User: A methionine on a loop of the target lies between two heavy-chain loops of an antibody Fv. The target is a putative helix-turn-helix protein, YlxM / p13 like, from Selenomonas, possibly just one domain of it.

Target: MNQKSKDARSQLKRATRREFERLVYEAMLTPMQEHIIRLHIVKDVSVPIIAMRMALSETTVRNNLAAIYDKVAKI

Starting design: VH: EVQLVQSGAEVKKPGASVKVSCKASGYTFTQFSIYWVRQAPGQGLEWIGEIYAGSGNKNFNEKFKSRATLTVDTSTSTAYLELSSLRSEDTAVYYCARNPHFDYWGQGTLVTVSS VL: DIQMTQSPSSLSASVGDRVTITCKASQNIDIYVAWFQQKPGKAPKGLIRSANKLLSGVPSRFSGSGSGTDFTLTISSLQPEDFATYYCQQGLFMPLTFGQGTKVEIK

Predicted structure:
Amino acid sequence: MNQKSKDARSQLKRATRREFERLVYEAMLTPMQEHIIRLHIVKDVSVPIIAMRMALSETTVRNNLAAIYDKVAKI
Amino acid sequence: EVQLVQSGAEVKKPGASVKVSCKASGYTFTQFSIYWVRQAPGQGLEWIGEIYAGSGNKNFNEKFKSRATLTVDTSTSTAYLELSSLRSEDTAVYYCARNPHFDYWGQGTLVTVSS
Amino acid sequence: DIQMTQSPSSLSASVGDRVTITCKASQNIDIYVAWFQQKPGKAPKGLIRSANKLLSGVPSRFSGSGSGTDFTLTISSLQPEDFATYYCQQGLFMPLTFGQGTKVEIK
């Protein structure tokens, strides 16, 4: 994960609820991506568990997380 | 003005491939994903997949994954759907749309597959 | 795959009528439903995202509600330009799936 993505993840983790909602909206996340990021960042659910709950491969979850962080970094 | 302009209608024989283009203008192409959806004559909508133009991240309907290729060319702000091993059941209008709000759609590309 | 079942498949209504279209998901999809309008010969147009969030430029007579498995699109006062087919779509589980459509005809 590159530095811009690490910074985006940190920003999401530190965000207030209001700021988190703003970031999610402004990043133009898809519904699937929104659900992934809420589980992972807000609920602290691991990638393997997200994959199981959403019927996705772990690779798909990780690839979508990378896309989410790229979108957030471009706000 | 945001526009998505698709390539023209195609007539193909079974077993061939088709490549539909979707040229975007009026916005920063790499900030959005392109959705691909098709609609057979008189039928509903079927999701094929999507590609995020910013990184090339793709999500596919597994039904199409072995035959569909999604690509982008950021230098021309163009997304492509290529569908191989065509069958008569693939006859449909193919649409691209900007995700996640589906606020802008291409005009559709009719692909007809017949002997 | 998540099956999205719309009711009714078609309806006829008069200008000014309140129209309600329902969509039932085969499993819990939280709020991740979108609604689309499609007129003959044209591409679909987004109306609502996340069950109840109206998209920009969509008239306020359109509204959505629901969560879990049961969702509703309401047109509070049907207008002549609302003659179209309406689709629900779930966006949570791959593959993303659409309802079969509801055709709304003006009497």

How do they fit together?

Advisor: All structures and outcomes here are computed, and none is measured. HC and LC mark the antibody's heavy and light chains, each numbered sequentially.

That methionine, target Met28, meets HC Phe32, Pro100 and His101. Nearby, CDR-H2 covers the target helix bearing Ala67, Asp70 and Lys71, while the light chain rests on target Tyr25, Pro31, Met32, His35, Met54 and Leu56.

User: The first step changes LC Tyr32 to Ile, in CDR-L1. What happens?

Advisor: It is predicted to bind much more weakly. Tyrosine lies against target Pro31 and His35, whereas isoleucine meets target Arg22 and Tyr25 in a different binding orientation. A branched side chain may be a poor substitute for the flat ring.

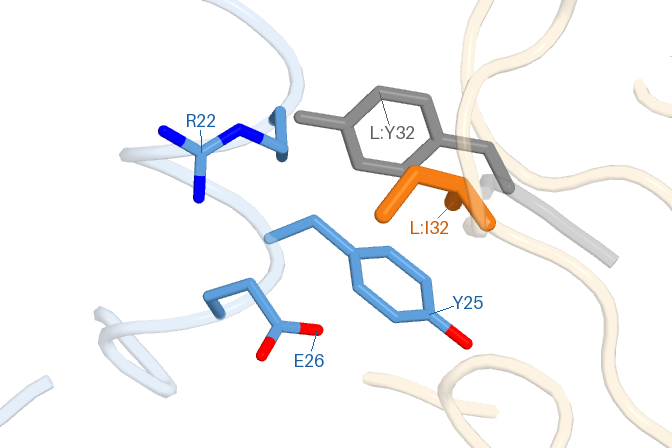
LC Tyr32 to Ile, with the old binder overlaid on the new pose: old side chain gray, new orange, and target Arg22, Tyr25 and Glu26 blue. In every panel, a dashed line is a polar contact in that particular model; a bond that most other predictions lack is treated as absent in the text.

User: What about HC Ser33 to Ala, in CDR-H1?

Advisor: Predicted affinity falls sharply. Serine only grazes target Lys71, yet with alanine the antibody cannot be placed reliably. A polar group may matter beside that charge.

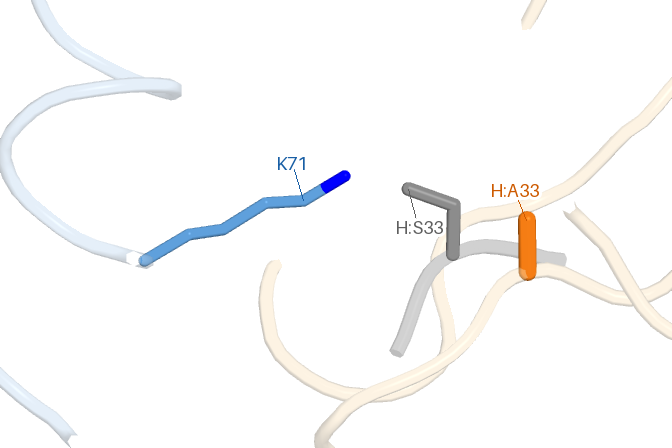
HC Ser33 to Ala, beside target Lys71.

User: And HC Pro100 to Leu, in CDR-H3?

Advisor: This is predicted to be very damaging. Proline nestles against target Met28 and Leu29, while leucine finds no consistent partner. Proline's rigid ring probably shapes the loop to fit.

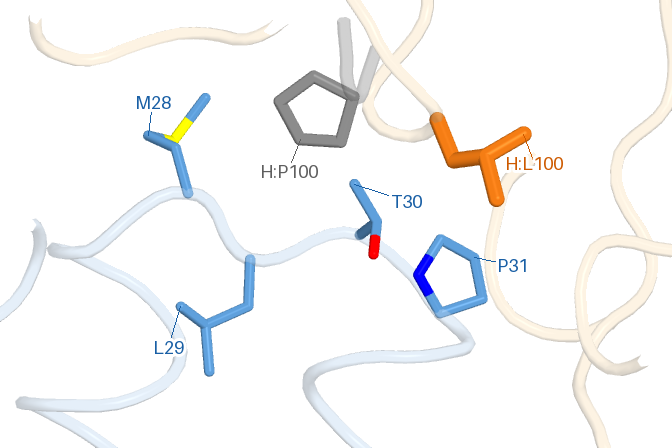
HC Pro100 to Leu, with target Met28 and Leu29.

User: How does LC Phe93 to Val fare, in CDR-L3?

Advisor: It is predicted to diminish binding greatly. The ring presses against target Met54, which valine scarcely reaches. Hydrophobic character without length appears insufficient.

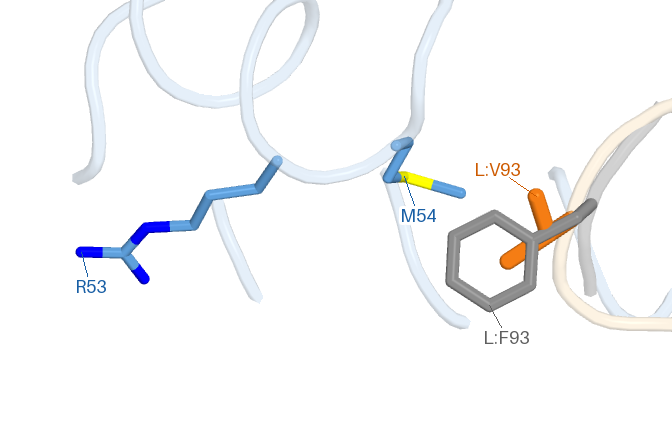
LC Phe93 to Val, near target Arg53 and Met54.

User: What does HC Tyr52 to Leu do, in CDR-H2?

Advisor: It is predicted to destabilize the complex severely. Tyrosine spans target Ala67, Asp70 and Lys71 and hydrogen-bonds to that aspartate. Leucine has neither ring nor hydroxyl, and no dependable binding arrangement emerges.

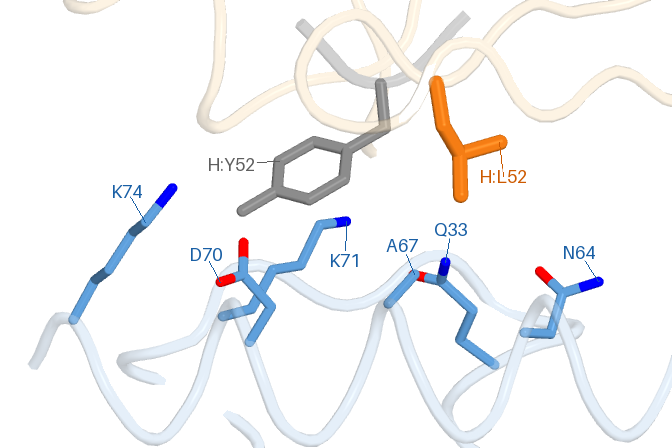
HC Tyr52 to Leu, with target Ala67, Asp70 and Lys71.

User: Suppose HC Tyr52 to Glu comes with LC Phe93 to Met?

Advisor: The pair is predicted to bind more weakly. Glutamate trades tyrosine's contacts for a salt bridge with target Lys71 and a hydrogen bond to target Gln33. Methionine keeps contact with target Met54, which LC Leu92 now also meets. These interactions may cushion the loss, but the two mutations' effects cannot be separated.

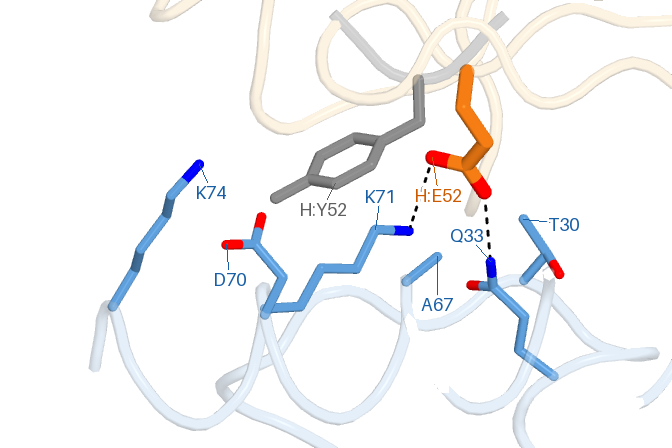
HC Tyr52 to Glu, with target Gln33, Asp70 and Lys71.

User: What about LC Leu92 to Asn?

Advisor: Predicted affinity falls steeply. This CDR-L3 leucine leans on target His35, and with asparagine the antibody's placement becomes uncertain. The polar amide presumably cannot replace that nonpolar surface.

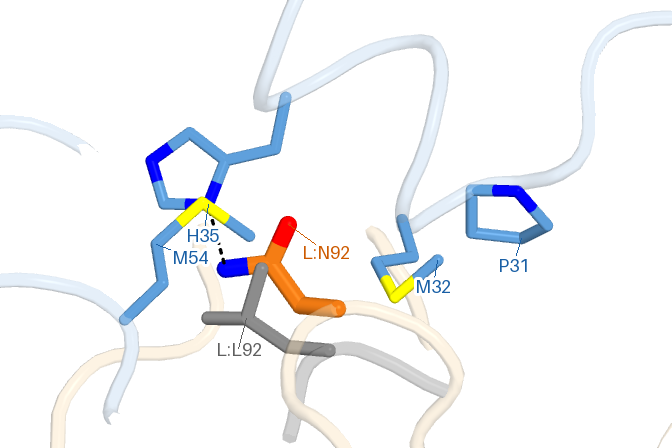
LC Leu92 to Asn, near target His35 and Met54.

User: And LC Phe93 to Asp?

Advisor: It is predicted to be highly damaging. The fit against target Met54 gives way to a poorly defined complex. A short, charged side chain seems ill suited to covering methionine.

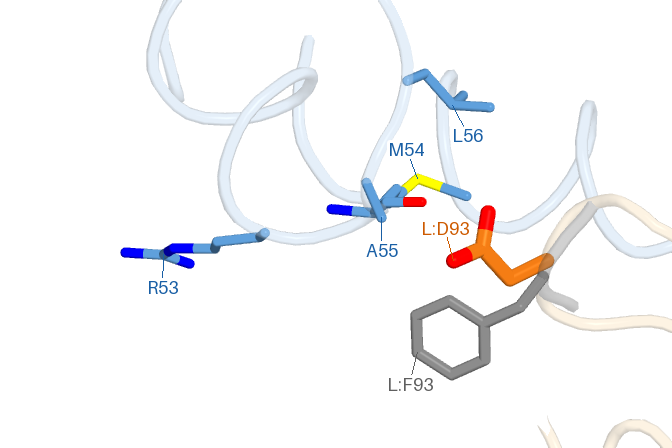
LC Phe93 to Asp, overlaid on the earlier pose, near target Met54 and Leu56.

User: How about HC Tyr52 to Phe?

Advisor: This is predicted to bind far more weakly. The ring keeps target Lys71 but loses Ala67 and Asp70. HC Asn59 also loses its hydrogen bond to target Asn64, although LC Tyr32 gains contact with target Glu34. Only a hydroxyl is removed, suggesting that its bond to the aspartate positions CDR-H2.

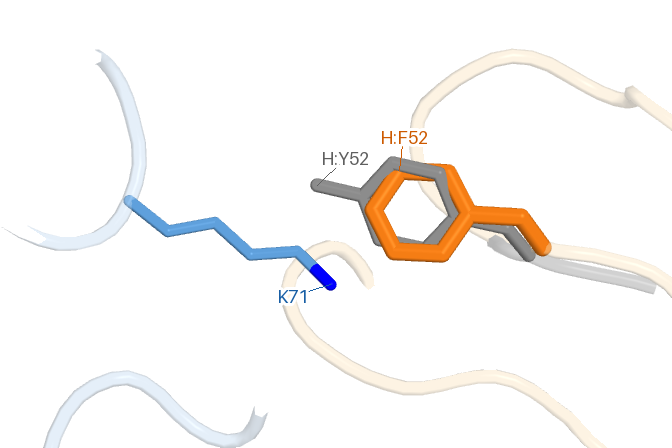
HC Tyr52 to Phe, with the old binder overlaid on the new pose, beside target Lys71.

User: And HC Tyr52 to Trp?

Advisor: It is predicted to diminish binding markedly. Again only the target Lys71 contact survives at this position, and HC Asn59 loses its bond to target Asn64. A larger ring apparently cannot stand in for the hydroxyl.

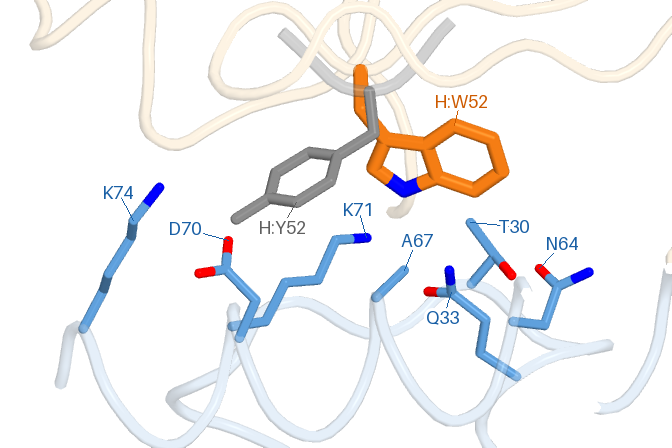
HC Tyr52 to Trp, with target Asn64, Asp70 and Lys71.

User: What comes of HC Glu50 to Arg with LC Gly91 to Asp?

Advisor: Together they are predicted to destabilize the complex greatly. Originally, glutamate brushes target Thr30 and glycine makes a backbone-to-backbone hydrogen bond with target Met32. The variant has no trustworthy placement. Charge reversal, crowding at the glycine, or both could be responsible.

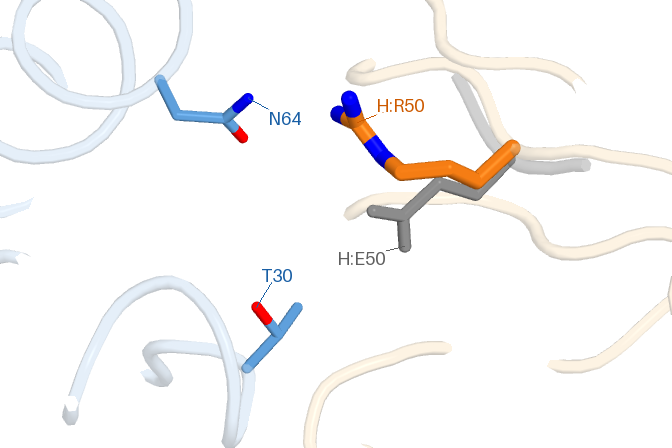
HC Glu50 to Arg, overlaid on the earlier pose, with target Thr30 and Asn64.

User: What about HC Ser55 to Asn, in CDR-H2?

Advisor: It is predicted to bind more tightly than the starting design, and becomes the best design so far. Serine has no persistent contact, while the longer asparagine skims target Ala66, Ala67 and Asp70. Such light contacts explain the gain only partly.

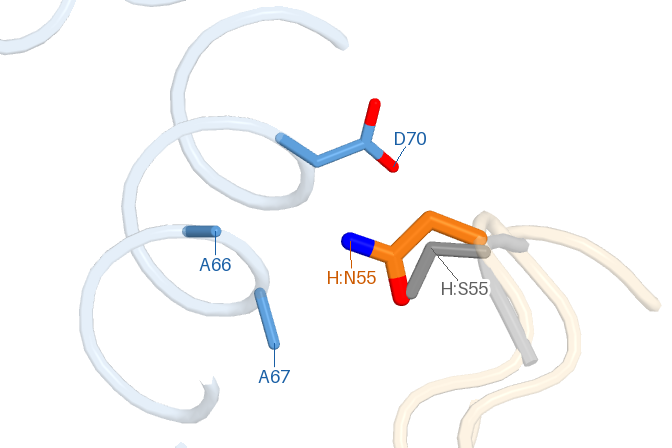
HC Ser55 to Asn, with target Ala66, Ala67 and Asp70.

User: On that background, what does HC Ser33 to Asp do?

Advisor: It is predicted to boost binding, and is carried forward with HC Asn55. A glancing contact with target Lys71 becomes a salt bridge, and LC Tyr32 gains contact with target Glu34. Taken with the alanine result, this suggests that the lysine favors a polar, ideally negative, neighbor.

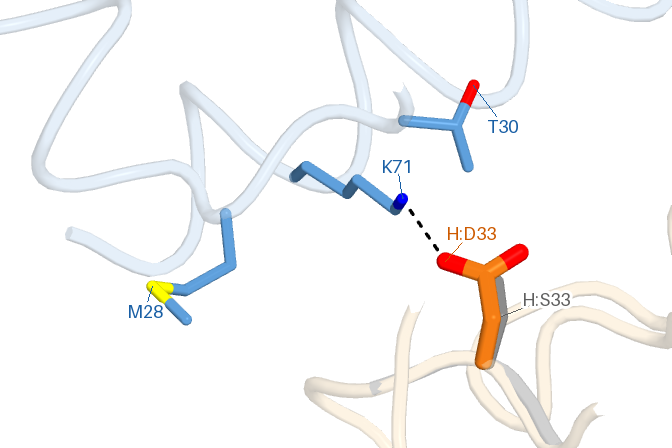
HC Ser33 to Asp, with target Met28, Thr30 and Lys71.

User: And HC Glu50 to Asn with HC Tyr52 to Arg?

Advisor: Predicted affinity falls far below that of the best design so far. The light touch on target Thr30 and tyrosine's hold on the helix give way to an uncertain arrangement. Removing an acid and adding a base near target Lys71 may be unfavorable, though losing tyrosine could suffice.

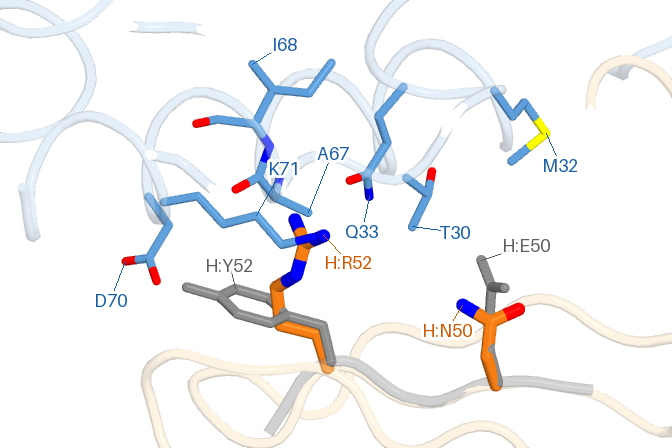
HC Tyr52 to Arg and HC Glu50 to Asn, overlaid on the earlier pose, with target Thr30, Asp70 and Lys71.

User: How does HC Asn55 to Tyr fare with LC Gly91 to Ile?

Advisor: This step is predicted to be very damaging. Tyrosine settles against target Ala66 and Asp70, while isoleucine exchanges glycine's backbone bond with target Met32 for contact with target Pro31. HC Gln31 loses a hydrogen bond to the target Lys74 backbone, instead bonding to the target Ala27 and Lys71 backbones and meeting Met28. LC Tyr32 loses target Glu34. Bulk at the glycine may shift the interface, but neither mutation is tested alone.

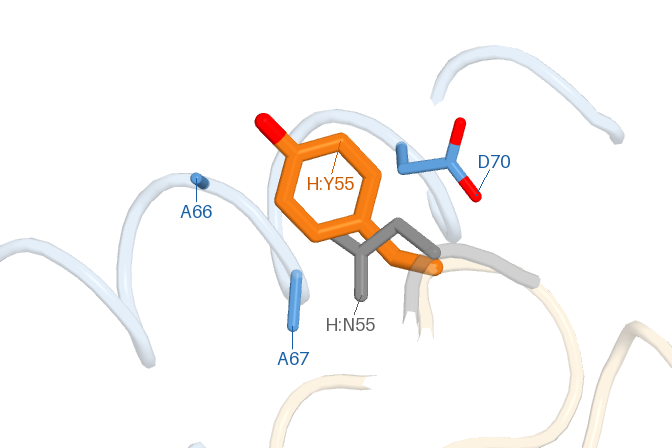
HC Asn55 to Tyr, with target Ala66, Ala67 and Asp70.

User: What about HC Phe32 to Tyr?

Advisor: It is predicted to be tolerated, with little change, and is not kept. Either ring covers target Met28, so the hydroxyl seems to add little. HC Gln31 loses its bond to the target Lys74 backbone.

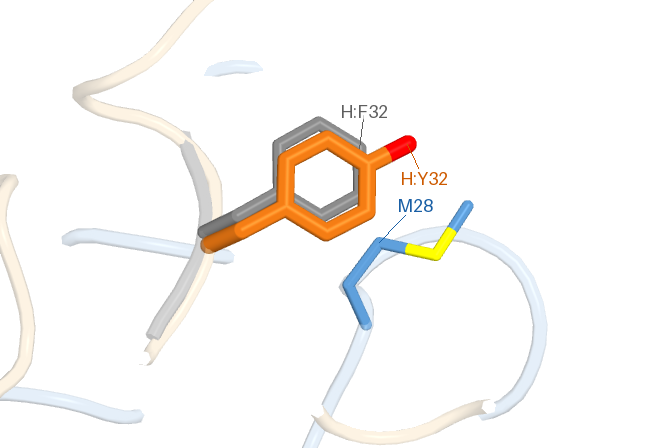
HC Phe32 to Tyr, beside target Met28.

User: And LC Tyr32 to His?

Advisor: Predicted affinity holds about steady, and tyrosine stays. Histidine keeps target Pro31 but loses Glu34 and His35, while framework residue LC Arg49 loses target Tyr25. Given the isoleucine result, a flat ring against the proline may be what counts.

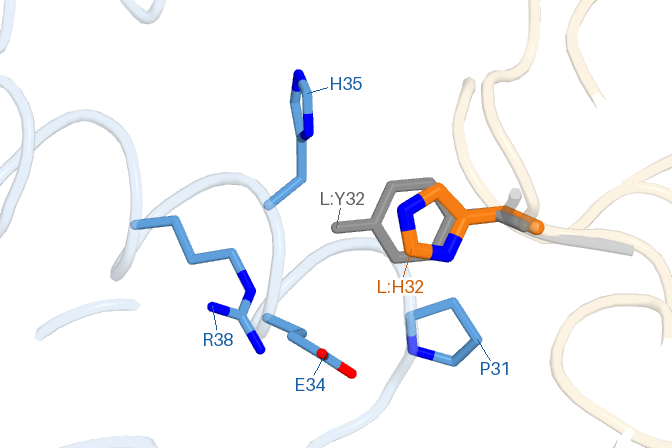
LC Tyr32 to His, with target Pro31, Glu34 and His35.

User: What of HC Gln31 to Arg with LC Met94 to Leu?

Advisor: The pair is predicted to be advantageous, and both are kept. In CDR-H1, arginine retains glutamine's contact with target Lys74 and the bond to its backbone, adding a hydrogen bond to the target Glu26 backbone. In CDR-L3, leucine covers target Met32 and Leu56 just as methionine does. Arginine's reach or leucine's lower flexibility could help, but neither can be credited alone.

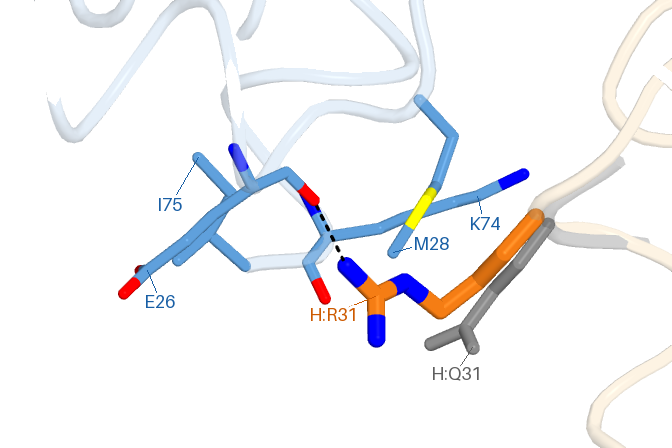
HC Gln31 to Arg, with target Glu26 and Lys74.

User: Which design is best overall?

Advisor: The one combining HC Gln31 to Arg, HC Ser33 to Asp, HC Ser55 to Asn and LC Met94 to Leu. It is predicted to bind far more tightly than the start, with a confidently modelled interface.

Final design: VH: EVQLVQSGAEVKKPGASVKVSCKASGYTFTRFDIYWVRQAPGQGLEWIGEIYAGNGNKNFNEKFKSRATLTVDTSTSTAYLELSSLRSEDTAVYYCARNPHFDYWGQGTLVTVSS VL: DIQMTQSPSSLSASVGDRVTITCKASQNIDIYVAWFQQKPGKAPKGLIRSANKLLSGVPSRFSGSGSGTDFTLTISSLQPEDFATYYCQQGLFLPLTFGQGTKVEIK

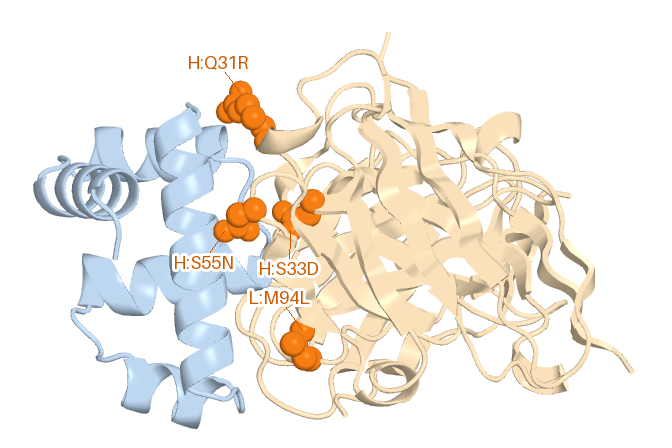
The final complex, with the target pale blue, the binder pale orange and the mutated side chains as orange spheres.

User: What does this target want from a binder?

Advisor: Along the target helix, the predictions favor tyrosine at HC 52 for target Asp70, an acid at HC 33 for target Lys71, and asparagine at HC 55, with HC Asn57 and Asn59 bonding to target Asn64. Around target Met28, they favor HC Pro100 and an aromatic ring at HC 32.

On the light chain, they favor a ring at LC 32 against target Pro31, and sizeable hydrophobic side chains at LC 92 and 93 against target His35 and Met54. HC Arg31 and LC Leu94 are supported as a pair.

They argue against replacing HC Tyr52, even with another aromatic, and against shortening LC Phe93 or making LC Leu92 polar. HC Glu50 and LC Gly91 are probably best retained, though that evidence comes only from paired mutations.